How does a small protein grip a surface made largely of loops, where exposed aromatic rings sit among charged side chains and free backbone groups? It has to cover the greasy parts while compensating the polar ones for the water they lose. That is the problem posed by our target, an Ecp2 effector domain-containing protein from Eurotiales.

The target's sequence: MKLDSIILCIIFTATGVVEGASRNKMVLNTTTYTAATPRYDKSSLPRASDAKPTCSFQYGLAHVNETVTNIGHLSDVANITCSAPAASCARVSHEGESSIFFCNFIIDLSVQESQDIETRCGNLIQPAKQVSDACSIGNSYTYGYVSRNISNGSQSHPVLVAIGADYAFAP

Our starting minibinder, 73 residues long: MTFMEKLEYVKNAKSLTGKEKYEQLDIYFEELGNPDTLSKENKEALEKLSKEIHAQYVREEIENGEPVMRLVN

A model of the two together, with the target as the first chain:
Amino acid sequence: MKLDSIILCIIFTATGVVEGASRNKMVLNTTTYTAATPRYDKSSLPRASDAKPTCSFQYGLAHVNETVTNIGHLSDVANITCSAPAASCARVSHEGESSIFFCNFIIDLSVQESQDIETRCGNLIQPAKQVSDACSIGNSYTYGYVSRNISNGSQSHPVLVAIGADYAFAP
Amino acid sequence: MTFMEKLEYVKNAKSLTGKEKYEQLDIYFEELGNPDTLSKENKEALEKLSKEIHAQYVREEIENGEPVMRLVN
């Protein structure tokens, strides 16, 4: 177990513009990969915000130079909202063949109250850097994921930040 | 075995599932120790193989009725 295109501060007309002229909330426009049959993935469920990165080919293989660019993109949009629907991975940055995914795997909570998880995109920078620093193949490739807890007031929600490639997901 | 011979073994292993092929790669990377020693050609071959294994893995999970992550229309 990957979101597109920066829509920076709204400069829109009401019709025919990208993002459908929404003005209520600045949410990063992303590509979303959703489980076709949601279920608990025992190998990927996060437990704590201080989990170590896992160097895994599960989300594909990213290029180091493209990943540096993708982390820079998250810095450029740091104050915009990044959102991951339940049982999904949002591709929050991509360059070439390389992507950063923000994954919401609250699948066992989908029985009662599935929740979209939102955070400032800047909050994804440190976890993405942690993966890329811990999980690399020379100066060529980086890959893997790390779990985090995202706080919404009094609630805490486990998420994954993954570095990889779109080919890791079904079309 | 050289690194390329290891990749060729995994590519051609008809008895391994896509998941098992990834597990075998994890074993080889553990044995390798320092992946910085890989040549450009070795790294490119790894990337190509990773794509092939993912295609196999996705097909097998779908065939087994397991969930996969997919692009939402």

Every structure and binding effect here is computed, and none is measured. Each candidate edits the reference, the best binder so far, and its edits carry forward only if it does better.

## Position 46

Binder Leu46, in helix 3, rests against target Leu61. Would you keep Leu46Tyr or drop it? Drop it; predicted binding suffers. The candidate has no reliable placement, so we can only suspect that the ring is too bulky.

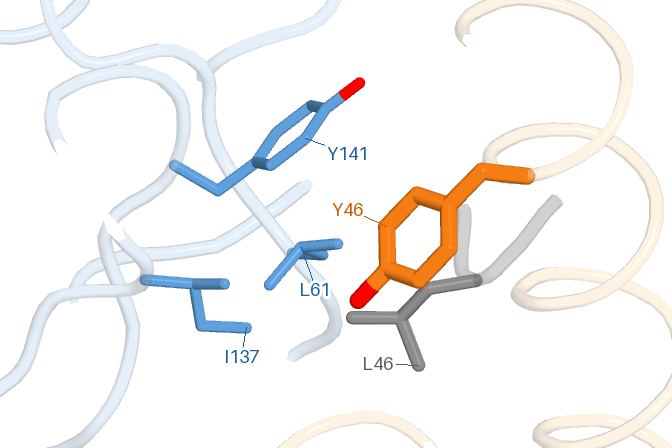
Leu46Tyr, with the old side chain gray, the new one orange, and target Leu61, Ile137 and Tyr141 blue. Each close-up shows one of several predicted models, with close polar atoms joined by dashes; some don't hold up in repeat predictions, and the text doesn't count them.

## Position 43

Nearby, binder Lys43 lies against target Ile137, Ser140 and Tyr141, hydrogen-bonding to the serine. Does Lys43Tyr make a stronger binder, a weaker one, or no difference? A weaker one, as modelled. Its contacts are uncertain, but a rigid ring may fail to follow lysine's path along this loop.

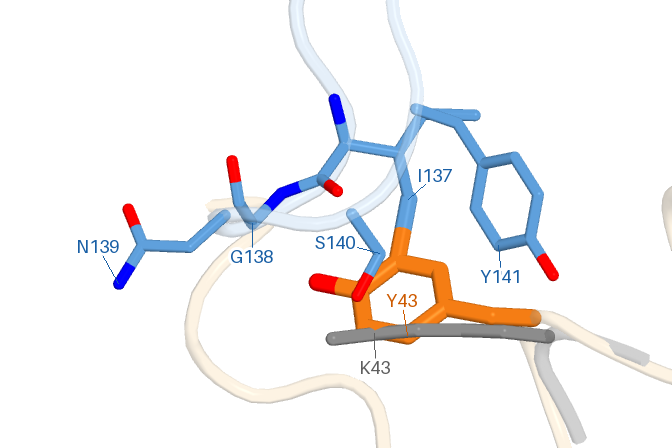
Lys43Tyr beside target residues Ile137 through Tyr141.

## Position 70

In the binder's terminal strand, Arg70 pairs backbones with target Thr34 and touches target Ala170. Does Arg70Phe favour or disfavour binding? It disfavours predicted binding. No trustworthy arrangement emerges to tell us why.

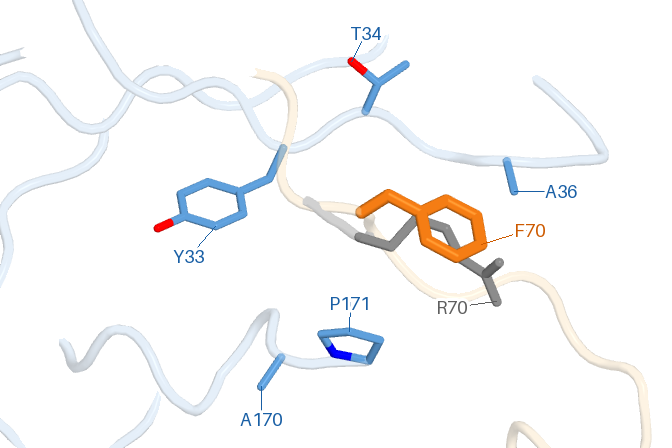
Arg70Phe near target Tyr33, Thr34 and Ala170.

## Position 47

Binder Glu47, in helix 3, touches target Leu61 and Tyr141 and hydrogen-bonds to target His63 and Tyr141, but sits near the target's like-charged Glu97. Keep Glu47Tyr or drop it? Either way; predicted binding hardly shifts, so the reference stays. Tyrosine meets target Leu61, Tyr141 and Tyr167 and hydrogen-bonds to Glu97, perhaps offsetting the bonds it loses.

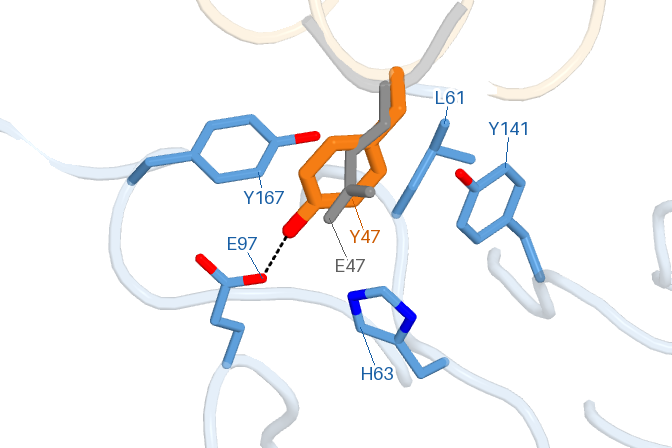
Glu47Tyr among target Leu61, His63, Glu97, Tyr141 and Tyr167.

## Back to position 46

Leu46Trp replaces the binder leucine that touches target Leu61. Stronger, weaker or unchanged? Weaker, by prediction, with no dependable structure. Both aromatic replacements fare poorly, which suggests limited room.

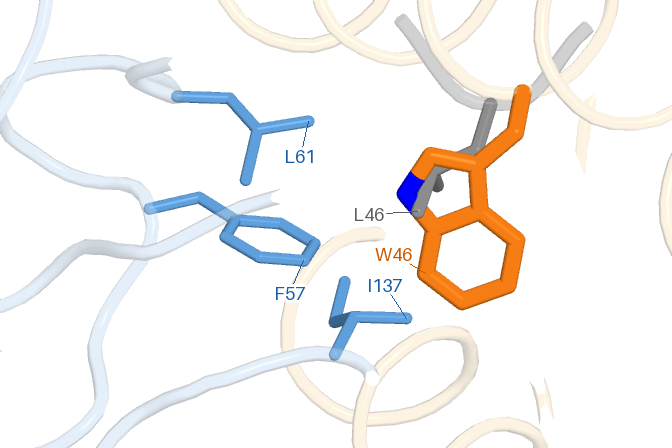
Leu46Trp near target Phe57, Leu61 and Ile137.

## Positions 50 and 67

Binder Ser50, in helix 3, hydrogen-bonds to target Tyr167, while Pro67, in a binder loop, grazes target Thr37. Does Ser50Trp + Pro67Leu help or hinder? It hinders computed binding and leaves the placement unresolved. Tryptophan may crowd the serine's niche, but we cannot separate the edits.

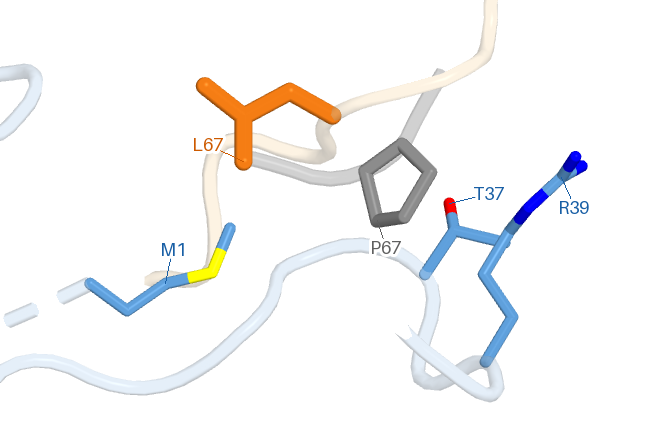
Pro67Leu, with the candidate laid onto the reference's pose, near target Met1, Thr37 and Arg39.

## Positions 29 and 66

Binder Phe29, in helix 2, contacts target Phe57 and Ile137; the binder's loop residue Glu66 has no regular partner. Would you keep Phe29Val + Glu66Asp? Drop it; modelled binding suffers. The new geometry is uncertain. Valine may be too short to reach, though either edit could be responsible.

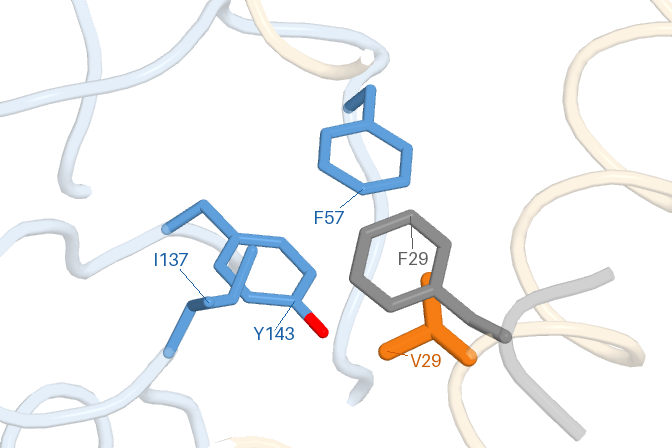
Phe29Val near target Phe57, Ile137 and Tyr143.

## Positions 51 and 67

Binder Lys51, in helix 3, forms a salt bridge with target Glu97 and leans on target Tyr167; binder Pro67 brushes target Thr37. Where does Lys51Trp + Pro67His belong: stronger, weaker or unchanged? Far weaker, in the prediction. Tryptophan cannot make that salt bridge, a plausible cost, but paired edits and an unsettled structure leave the cause open.

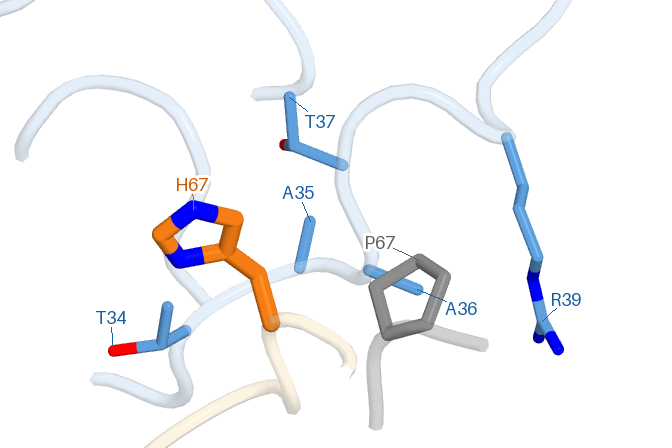
Pro67His near target Ala36, Thr37 and Arg39.

## Back to position 47

Recall binder Glu47's hydrogen bonds to target His63 and Tyr141. Does Glu47Thr favour binding or disfavour it? The prediction is unfavourable. We have no reliable contacts, but threonine is probably too short to keep those bonds, which may outweigh any relief from charge repulsion.

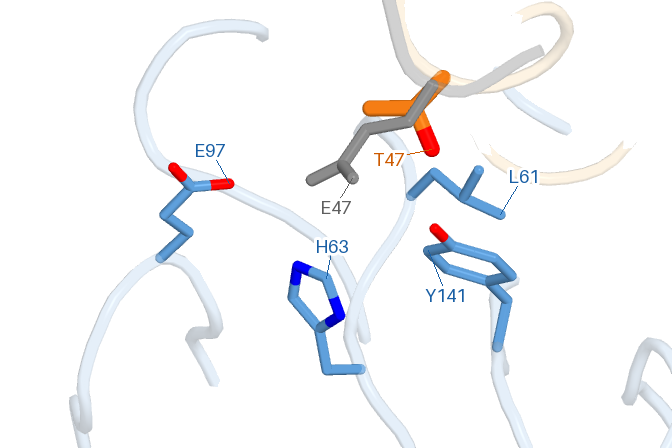
Glu47Thr among target Leu61, His63, Glu97 and Tyr141.

## Back to position 70

Arg70Gln changes the binder residue beside target Thr34 and Ala170. Keep it or drop it? Drop it; computed binding falls. The backbone pairing survives, but the Ala170 contact goes, as does binder Ser50's hydrogen bond to target Tyr167. Arginine's reach or charge may matter, since phenylalanine also fails to replace it.

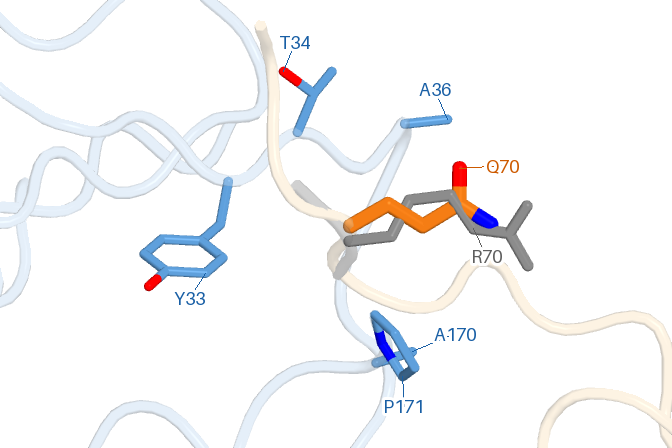
Arg70Gln near target Thr34, Ala170 and Pro171.

## Position 54

Binder His54, in helix 3, hydrogen-bonds to the backbone of target Phe57 and nestles against target Gln58, Tyr167 and Ala168. Is His54Trp stronger, weaker or the same? Weaker, as predicted here, and without a credible placement. The larger ring may not fit where histidine makes its bond.

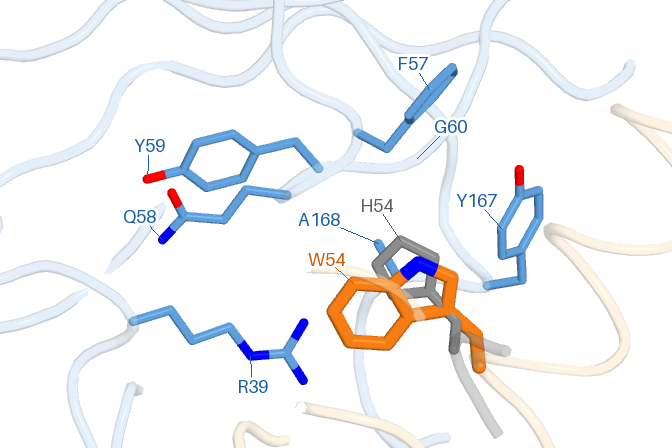
His54Trp among target Phe57, Gln58, Tyr167 and Ala168.

## Positions 29 and 58

Binder Phe29 touches target Phe57 and Ile137, and binder Val58, in helix 3, touches target Ala170. Does Phe29Ile + Val58His favour or disfavour binding? It favours predicted binding and becomes the reference.

Ile29 keeps only the Phe57 contact. His58 hydrogen-bonds to the backbones of target Tyr167 and Phe169 and lies against Phe169 and Ala170. The binder shifts: its Ser50 settles against target Tyr167, while its Pro35 leaves target Ile137, its Glu47 leaves target Leu61, and its Asp36 loses a hydrogen bond to target Gly138. Satisfying the target's backbone may explain the gain, but neither edit is tested alone.

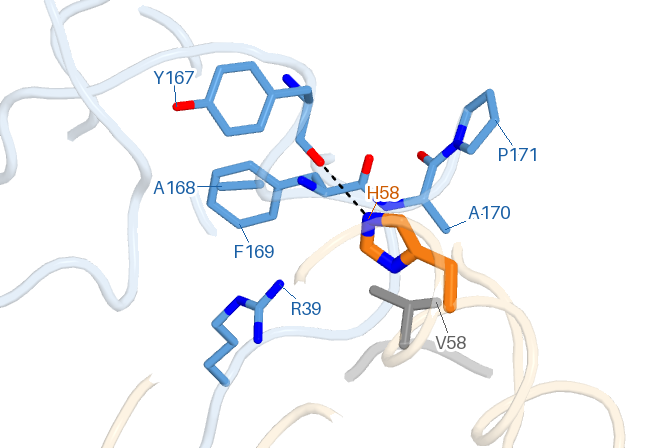
Val58His beside target Tyr167, Phe169 and Ala170.

## Position 42

Binder Asn42, in helix 3, makes no lasting contact with the target. Would you keep Asn42Glu? Keep it; predicted binding improves, and this is our new reference. Glutamate finds no steady partner either, so contacts do not explain the result. It may stabilise the helix, which generally suits glutamate better than asparagine.

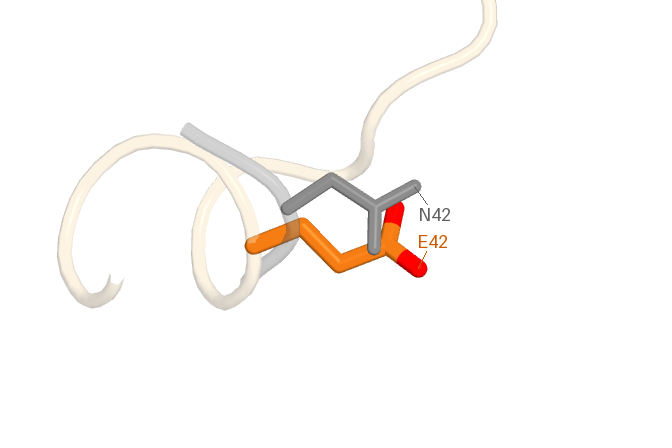
Asn42Glu, with no target residue close enough to draw.

## Position 47 again

Binder Glu47 still hydrogen-bonds to target His63 and Tyr141, close to target Glu97. How would you sort Glu47Phe: stronger, weaker or unchanged? Weaker, as modelled. The ring touches target Leu61, His63, Glu97, Tyr141 and Tyr167 but makes no hydrogen bond. This position seems to need both reach and a polar tip, which glutamate and tyrosine combine and threonine and phenylalanine do not.

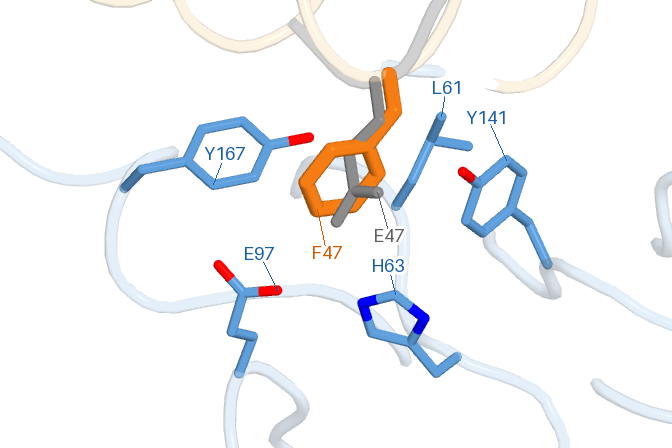
Glu47Phe among target Leu61, His63, Glu97, Tyr141 and Tyr167.

## Back to position 54

His54Val replaces the binder histidine bonded to target Phe57's backbone. Favourable or unfavourable? Strongly unfavourable for predicted binding. Valine still touches target Tyr167 and Ala168 but loses that bond and the contact with target Gln58. Binder Asp26 also loses its hydrogen bonds to target Ser56 and Phe57. Taken with tryptophan, this suggests a need for a compact polar ring.

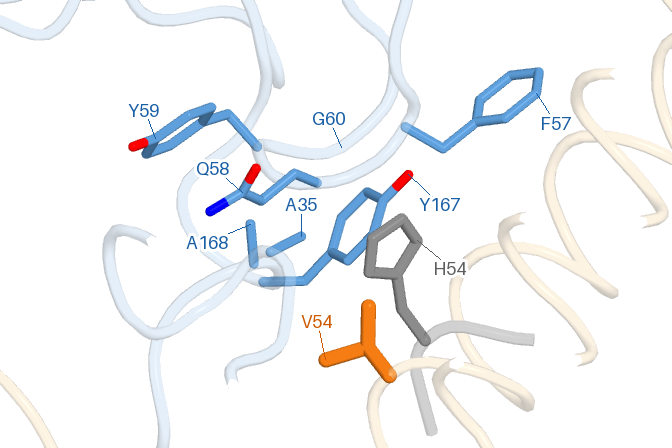
His54Val among target Phe57, Gln58, Tyr167 and Ala168.

## Position 22

Binder Tyr22, in helix 2, lies against target Phe57 and Gln58. Keep Tyr22Leu or drop it? Keep it; computed binding improves, making this the reference. Leucine only skims those residues. Elsewhere, binder Lys43 gains contact with target Ile137 and binder Tyr57 with target Pro38, while binder Leu46 leaves target Leu61. Perhaps the smaller side chain lets the helices seat better.

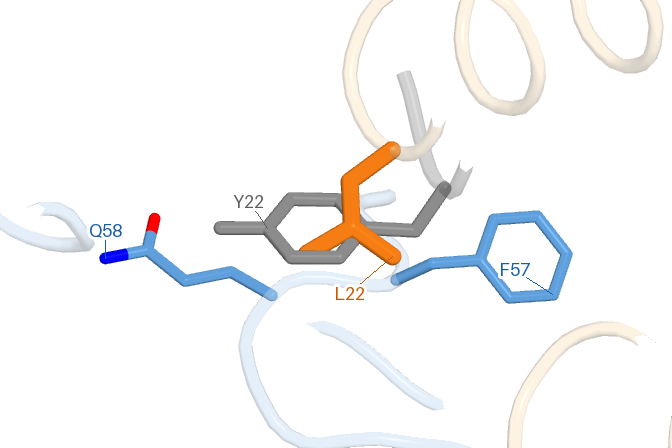
Tyr22Leu beside target Phe57 and Gln58.

## What does this target want?

The best design carries Tyr22Leu + Phe29Ile + Asn42Glu + Val58His. Its predicted binding is far better than the start's, and its interface is confidently modelled.

Its sequence: MTFMEKLEYVKNAKSLTGKEKLEQLDIYIEELGNPDTLSKEEKEALEKLSKEIHAQYHREEIENGEPVMRLVN

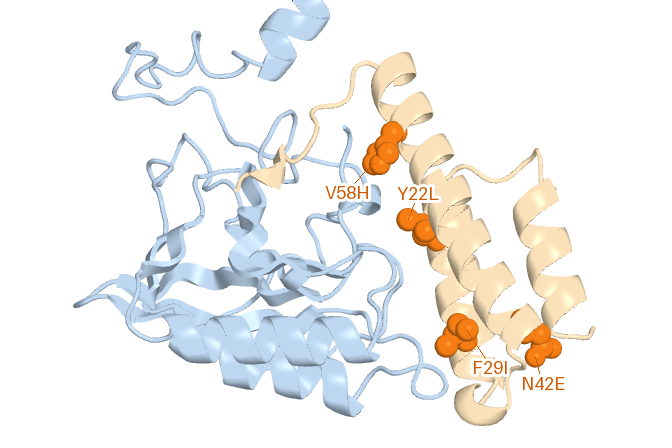
The whole final complex, with the target pale blue, the binder pale orange, and side chains that differ from the start as orange spheres.

The predictions favour moderately sized aliphatic side chains around target Phe57: binder Leu25, Ile29 and Leu46, with Leu22 at the edge. Along helix 3 they favour residues that combine close contact with polar bonds. Binder Lys43 engages the target loop around Ser140, Glu47 reaches target His63 and Tyr141, Ser50 bonds to target Tyr167, and Lys51 pairs with target Glu97. Binder His54 and His58 satisfy target backbone groups, while Glu42 seems to help indirectly. The evidence for positions 29, 50, 51 and 58 comes only from paired edits.

The binder's tail adds hydrophobic Met69, Leu71 and Val72, and arginine is preferred at 70. In the final model this tail pairs with the target strand around Cys89, whereas it starts beside target Thr34, so treat lessons about it cautiously.

What should you avoid? The predictions disfavour large aromatics at binder positions 43 and 46, a short or wholly nonpolar side chain at 47, and trading the histidine at 54 for something bulkier or purely greasy.